A nanobody against a bacterial response regulatory domain

The surface covered by the nanobody consisted of one face of a helix, the first turn of a second helix, and the polar loops beside them. It belonged to a bacterial response regulatory domain-containing protein, and it offered small nonpolar side chains bordered by charged ones. All structures and binding outcomes described here were predicted by computation, and none came from an assay.

Target sequence: MSTTKSVKQILIVEDDRPMARALELKLNNSGFAAKAVNDGEEALMELEKNKYDLMLLDLVMPKLDGFGVMSALRTKKIKIPIIVSSNLSQESDVVRAKSLGAVDYFIKSDTPISEVVTHVKKILGI

Starting nanobody sequence: EVQLVESGGGLVQPGGSLRLSCAASGFDFEEFLMSWVRQAPGKGLEWVATILWDGTYADYVDSVKGRFTISRDNAKKSLYLQMNSLRAEDTAVYYCARGAGSKSEAAYRGQGTLVTVSS

Co-folded model of the target and the binder:
């Protein structure tokens, strides 16, 4: 029998409104419960209020950037799989994101939208 | 290789209309958001509009809302911009771009098509 927790909860942290809408729509239509927030401070507030199974995180954002979010989560000891979704493509950015706990890294301009869903499922084991 | 070829620009009087087209090749067009961006003389790139892969949602810069309509035809691998009620400040080179462009990220764009709005 399924339970009320069978739907995986995805937090999208993306300040670009069309991209945030795209990710939210695609994931919701793929059987997830996805919610977008538009900066890193909102992301931290949301993670304190609600439980999420995975976070898609942009690196370049106003106020608190994605590296700052990952560092804050480590300080708060919040364990959540993090997939970085960014246009930053230098190897140093990828290495830094992974050293801060990112489990995957996408280049948004190179990544078909269906591939995002595939990677989310892979990380979640479904 | 990714190729984007814009067409449909020209000279038009204020209040007139133009329809821009973009032919896409070298990638799975239906898997990407597509955008129009423009560059006025002496200015930087300005995001104009973005449309989702399936055409179900589009967003626009405030200055063109109600006047411009972005659309796509995935079977033809084509992106369009219908521009109505044109104003002098719409004069620019218009570029077709792959991806969302609201933060000036236009990693893949064509050579552009010039729109001149002048009496």
């Amino acid at each position: 029998m399924s339970t009320t927790k069978s739907v995986k909860q995805i937090l999208i942290v993306e300040d670009d409104r069309p991209m945030a809408r795209a990710l939210e729509l695609k994931l919701n239509n793929s059987g997830f419960a996805a919610k977008a927030v538009n900066d890193g401070e909102e992301a931290l507030m949301e993670l304190e209020k609600n439980k999420y199974d995975l976070m898609l995180l942009d690196l370049v954002m106003p106020k608190l950037d994605g590296f700052g979010v990952m560092s804050a989560l480590r300080t708060k000891k919040i364990k959540i799989p993090i997939i970085v979704s960014s246009n930053l493509s230098q190897e140093s950015d990828v290495v830094r994101a992974k050293s801060l706990g990112a489990v995957d890294y996408f280049i948004k301009s190179d990544t078909p939208i269906s591939e995002v869903v595939t990677h989310v499922k892979k990380i979640l084991g479904i | 290789e990714v190729q984007l070829v814009e067409s449909g620009g020209g000279l038009v009087q204020p209040g007139g209309s133009l329809r821009l087209s973009c032919a896409a090749s070298g990638f799975d067009f239906e898997e990407f958001l597509m955008s129009w961006v423009r560059q006025a003389p002496g200015k930087g790139l300005e995001w104009v509009a973005t449309i989702l892969w399936d055409g179900t949602y589009a967003d626009y810069v405030d200055s063109v809302k109600g006047r411009f309509t972005i659309s796509r035809d995935n079977a033809k691998k084509s992106l369009y911009l219908q521009m109505n009620s044109l104003r002098a400040e719409d004069t620019a080179v218009y570029y077709c771009a792959r991806g969302a462009g609201s933060k000036s990220e236009a990693a893949y764009r064509g050579q552009g098509t010039l729109v001149t709005v002048s009496s």

Residues are numbered sequentially along each chain, not by an antibody scheme. Target residues are identified as such, and all others belong to the nanobody. Each mutant was made from the best design so far, called the template, and compared with it.

The first mutant was E31->N + W53->L. In CDR1, E31 had rested on target P112 and hydrogen-bonded to target I113 and S114, while W53 in CDR2 had covered target A22, K26 and I113. Computed binding went down sharply. No reliable bound structure emerged, and the loss could not be divided between the mutations.

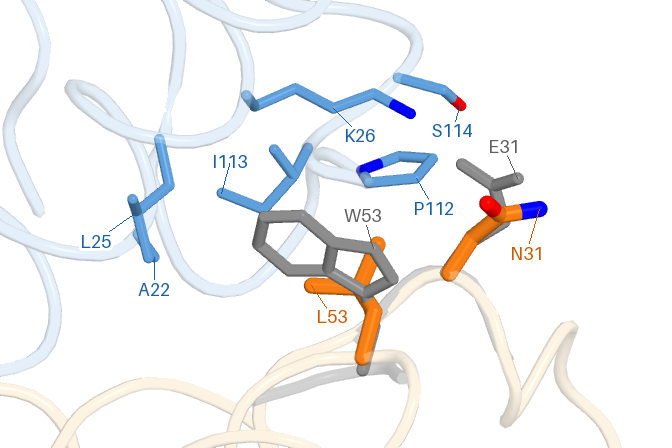
E31->N + W53->L near target A22, K26 and P112 to S114, with old side chains in gray, new ones in orange and target residues in blue. These views use one predicted model apiece and draw its polar contacts as dashes; only those that persist from model to model count as bonds in the text.

F32->M + S102->H replaced a CDR1 ring lying along target D110, T111 and P112, and a CDR3 serine hydrogen-bonded to target D16. The mutant ranked worse. H102 still reached target D16, and the K103 backbone gained a bond to target N87, but M32 lacked the contact with target D110 and Y108 left target S109. Thinner coverage of that loop may have been the cost, though neither mutation was tested alone.

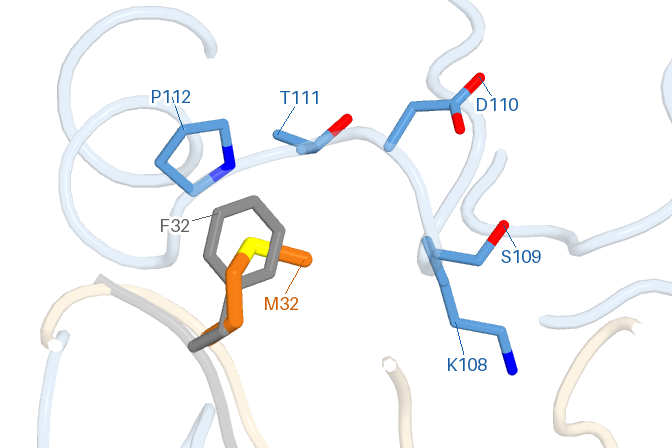
F32->M beside the target loop from K108 to P112.

E31->L changed only the glutamate, which had bonded to both the backbone and the side chain of target S114. It was predicted to diminish binding. Leucine kept the contact with target P112 and the backbone-to-backbone bond with target I113, but lost both bonds to target S114. This suggested a need for a hydrogen-bond acceptor at the start of the helix, where backbone NH groups are typically exposed.

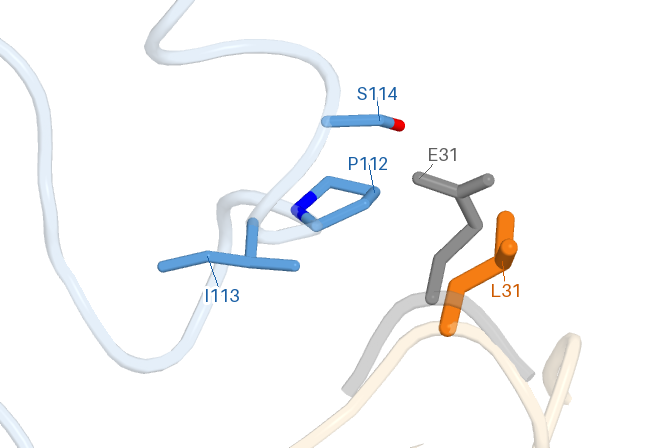
E31->L beside target P112, I113 and S114.

Y57->F removed the hydroxyl from a CDR2 ring that leaned on target R21. Computed binding was essentially unchanged, and the template was kept. Phenylalanine touched target P18 as well as R21, so the hydroxyl appeared dispensable.

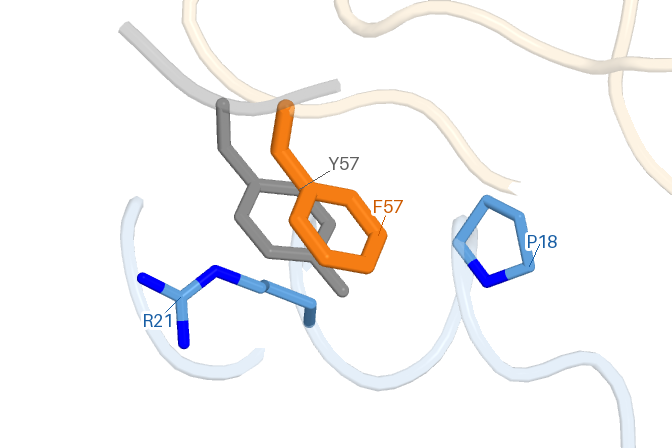
Y57->F with target P18 and R21.

In CDR3, S102->Y + E105->Q altered the serine bonded to target D16 and a glutamate touching target N87. The pair ranked about level with the template and was not retained. Y102 lay against target D16 and bonded to the backbone of target D15, whereas Q105 made no lasting contact. A gain and a loss may have cancelled, or both may have mattered little.

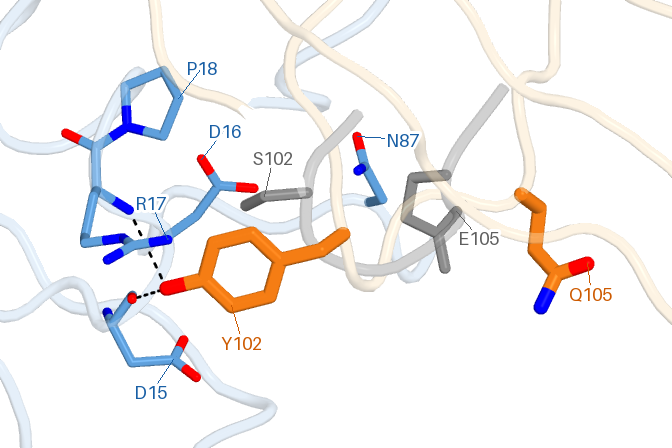
S102->Y + E105->Q near target D15, D16 and N87.

E31->Q + T50->Q put amides in place of the glutamate bonded to target S114 and a CDR2 threonine resting on target P18. The calculation strongly disfavored the mutant and gave it no dependable placement. Loss of charge at position 31 and crowding at position 50 were both plausible causes.

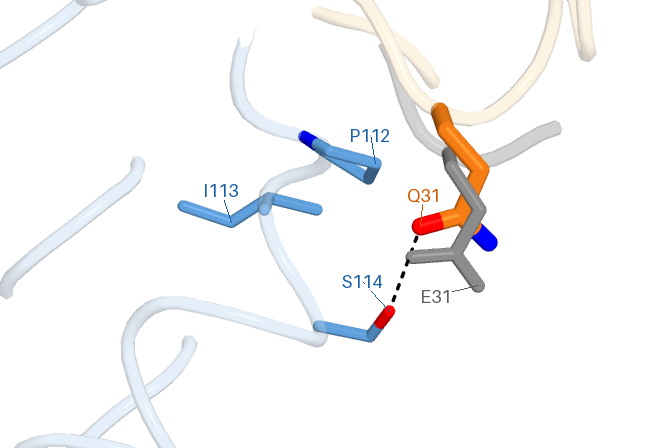
E31->Q with target P112, I113 and S114.

W53->S exchanged the indole spanning target A22, K26 and I113 for a small polar group. It ranked far worse. The binding geometry became uncertain, but since tryptophan had touched both helices, serine was probably too small to bridge them.

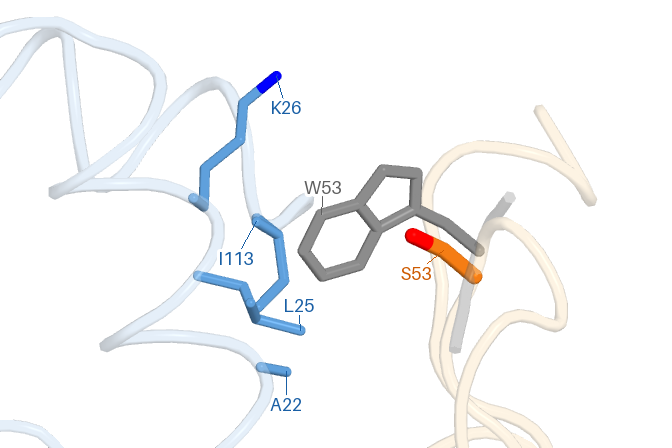
W53->S among target A22, L25, K26 and I113.

F32->N + Y108->R changed two rings on the same target loop. F32 had covered target D110 to P112, and Y108 in CDR3 had touched target S109 and bonded to target D110. Computed binding fell steeply, with no well-defined complex to inspect. Lost aromatic packing was a possible reason, but either mutation could have been responsible.

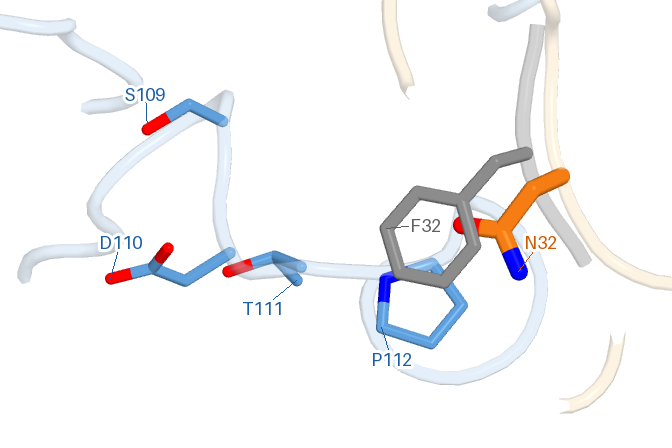
F32->N alongside target S109, D110, T111 and P112.

L52->I moved the branch point of a CDR2 side chain that sat on target A22. The calculation favored it, and it became the template. I52 touched both target P18 and A22, and Y57 and D59 also came into contact with target P18. The isomer apparently let CDR2 fit more closely around the proline.

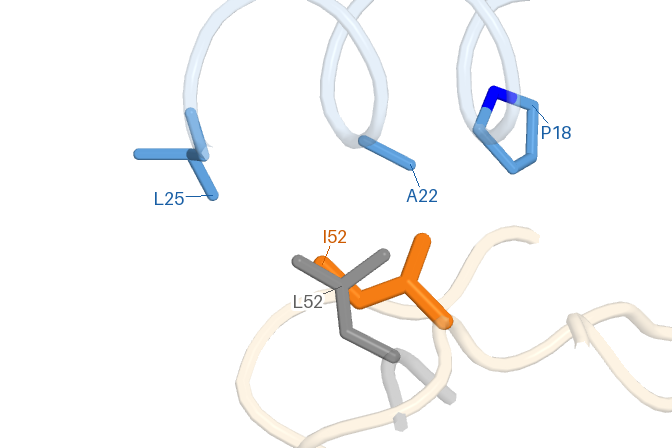
L52->I facing target P18, A22 and L25.

D59->R reversed the charge of the CDR2 residue that now touched target P18. The mutation was predicted to diminish binding greatly. Arginine lay against target R17 and P18, bringing two positive charges together, and Y108 lost its packing against target D110. Repulsion probably contributed.

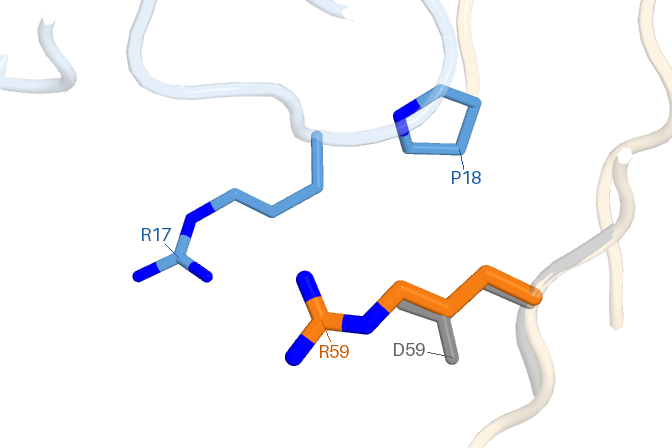
D59->R near target R17 and P18.

D59->T replaced the same aspartate on target P18 with a small neutral residue. This mutant also ranked far worse. Threonine still touched the proline, but W53 parted from target K26 and Y108 from target D110. The local contacts did not explain so large an effect, although both mutants at position 59 had given up a potentially useful negative charge near target R17.

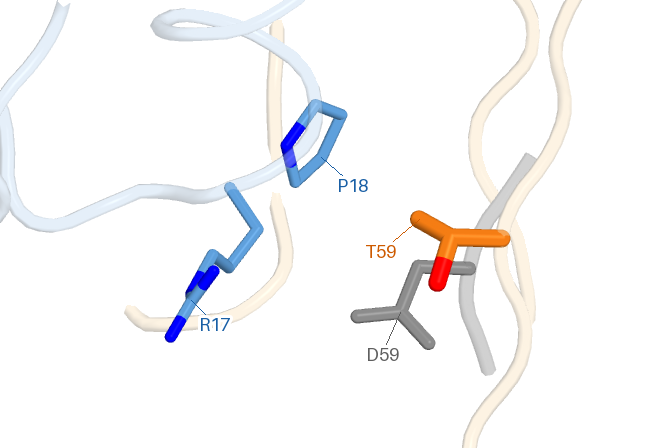
D59->T near target R17 and P18.

E31->R placed a positive charge where glutamate had met target P112, I113 and S114. Computed binding went far down, and no trustworthy arrangement of the two proteins was found. The start of a helix generally suits negative charge, which could explain why arginine was penalized heavily and neutral leucine had been penalized less.

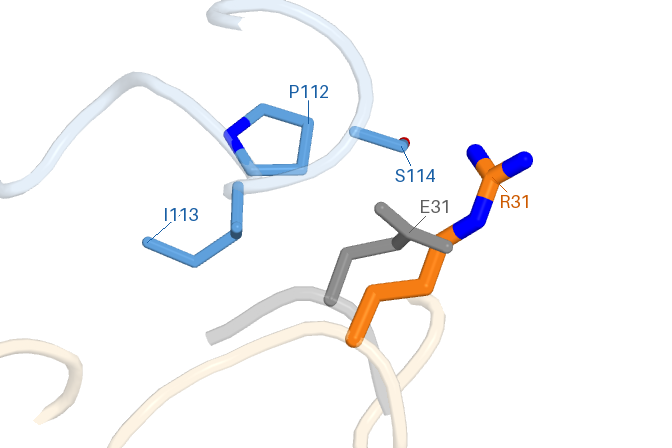
E31->R next to target P112, I113 and S114.

G99->Y added a ring at a CDR3 position that had made no consistent contact with the target. The mutant ranked better and became the template, with I52 carried along. Y99 packed against target D16 and hydrogen-bonded to it, while A100 gained a backbone bond to target N87 and a contact with target S109. These additions seemed to outweigh the lost packing of D59 on target P18 and of Y108 on target D110.

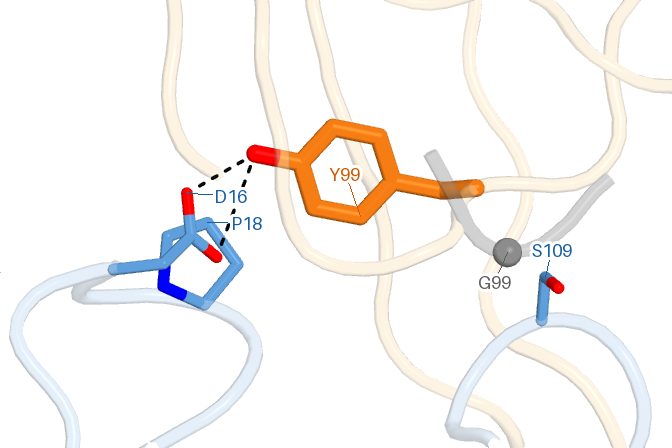
G99->Y with target D16, P18 and S109.

F32->W + W53->Y exchanged one aromatic residue for another at two sites. F32 had lain along target D110 to P112, and W53 in this template had covered target A22, L25, K26 and I113. Computed binding went up, and both mutations entered the template. W32 extended its reach to target S109, and Y53 preserved the packing while adding a hydrogen bond to the backbone of target K26, although Y108 lost its bond to target D110. The wider ring, the new hydroxyl or both could have accounted for the gain.

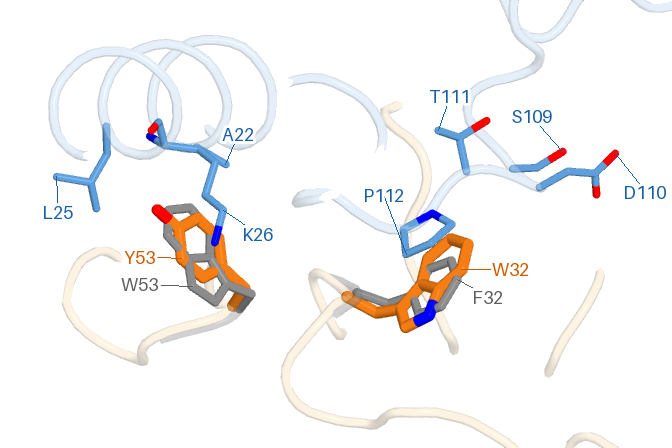
F32->W + W53->Y with target A22, L25, K26 and S109 to P112.

Y57->F was then made in this template, where the tyrosine touched target P18 and R21. The ranking hardly moved, and tyrosine stayed. F57 added a contact with target R17, and D59 formed a salt bridge to that arginine, but the extra contacts brought no evident benefit.

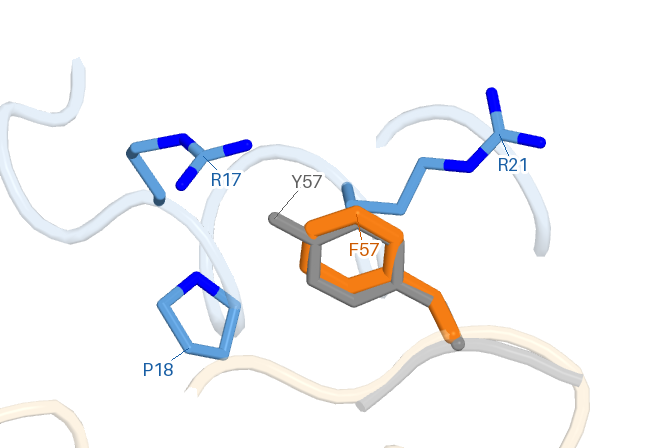
Y57->F beside target R17, P18 and R21.

Y57->W enlarged the same ring on target P18 and R21. Computed binding held steady, leaving the template as it was. Tryptophan also reached target R17, and Y99 picked up target P18. The position seemed to accept any of the three aromatic side chains about equally.

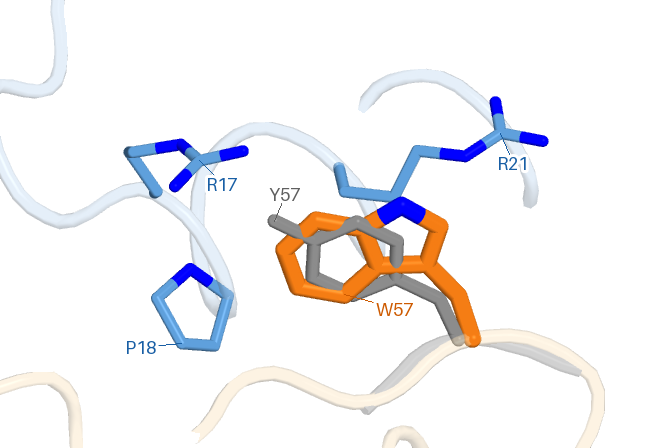
Y57->W beside target R17, P18 and R21.

Y53->E substituted a carboxylate for the ring that covered target A22, L25, K26 and I113 and bonded to the lysine's backbone. The calculation disfavored it. Glutamate formed a salt bridge with target K26 and still touched target I113, but gave up target A22 and L25 and the backbone bond. An exposed ion pair was probably a poor trade for broad nonpolar contact.

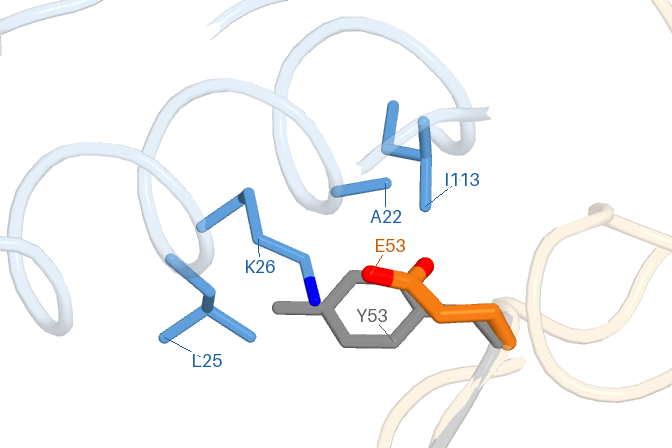
Y53->E among target A22, L25, K26 and I113.

The best design overall carried F32->W + L52->I + W53->Y + G99->Y. It ranked far better than the starting nanobody, and its interface was predicted with confidence.

Final nanobody sequence: EVQLVESGGGLVQPGGSLRLSCAASGFDFEEWLMSWVRQAPGKGLEWVATIIYDGTYADYVDSVKGRFTISRDNAKKSLYLQMNSLRAEDTAVYYCARYAGSKSEAAYRGQGTLVTVSS

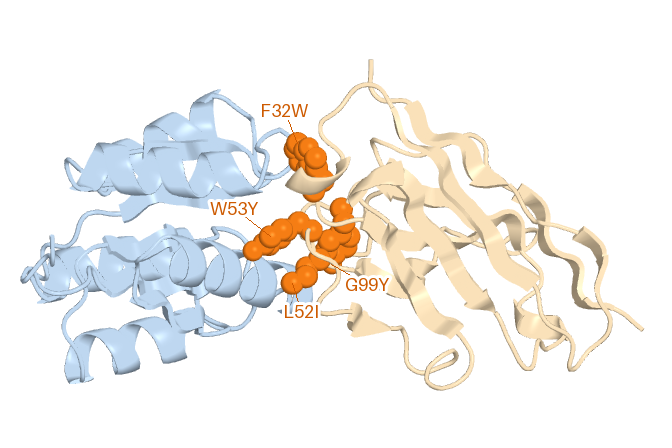
The whole final complex, with the target in pale blue, the nanobody in pale orange and the side chains that differ from the start as orange spheres.

Taken together, the predictions favored a binder with glutamate at position 31 to meet the helix start at target I113 and S114, a large ring at 32 along target S109 to P112, and another ring at 53 bridging the two helices. They also favored isoleucine at 52 against target P18 and A22, and tyrosine at 99 to engage target D16. Aspartate was preferred at 59 despite making no steady contact in the final complex, while position 57 tolerated each aromatic residue tried. The changes to avoid, by the same calculations, were a nonpolar or positive side chain at 31, a small or acidic one at 53, and replacement of the acid at 59 near target R17.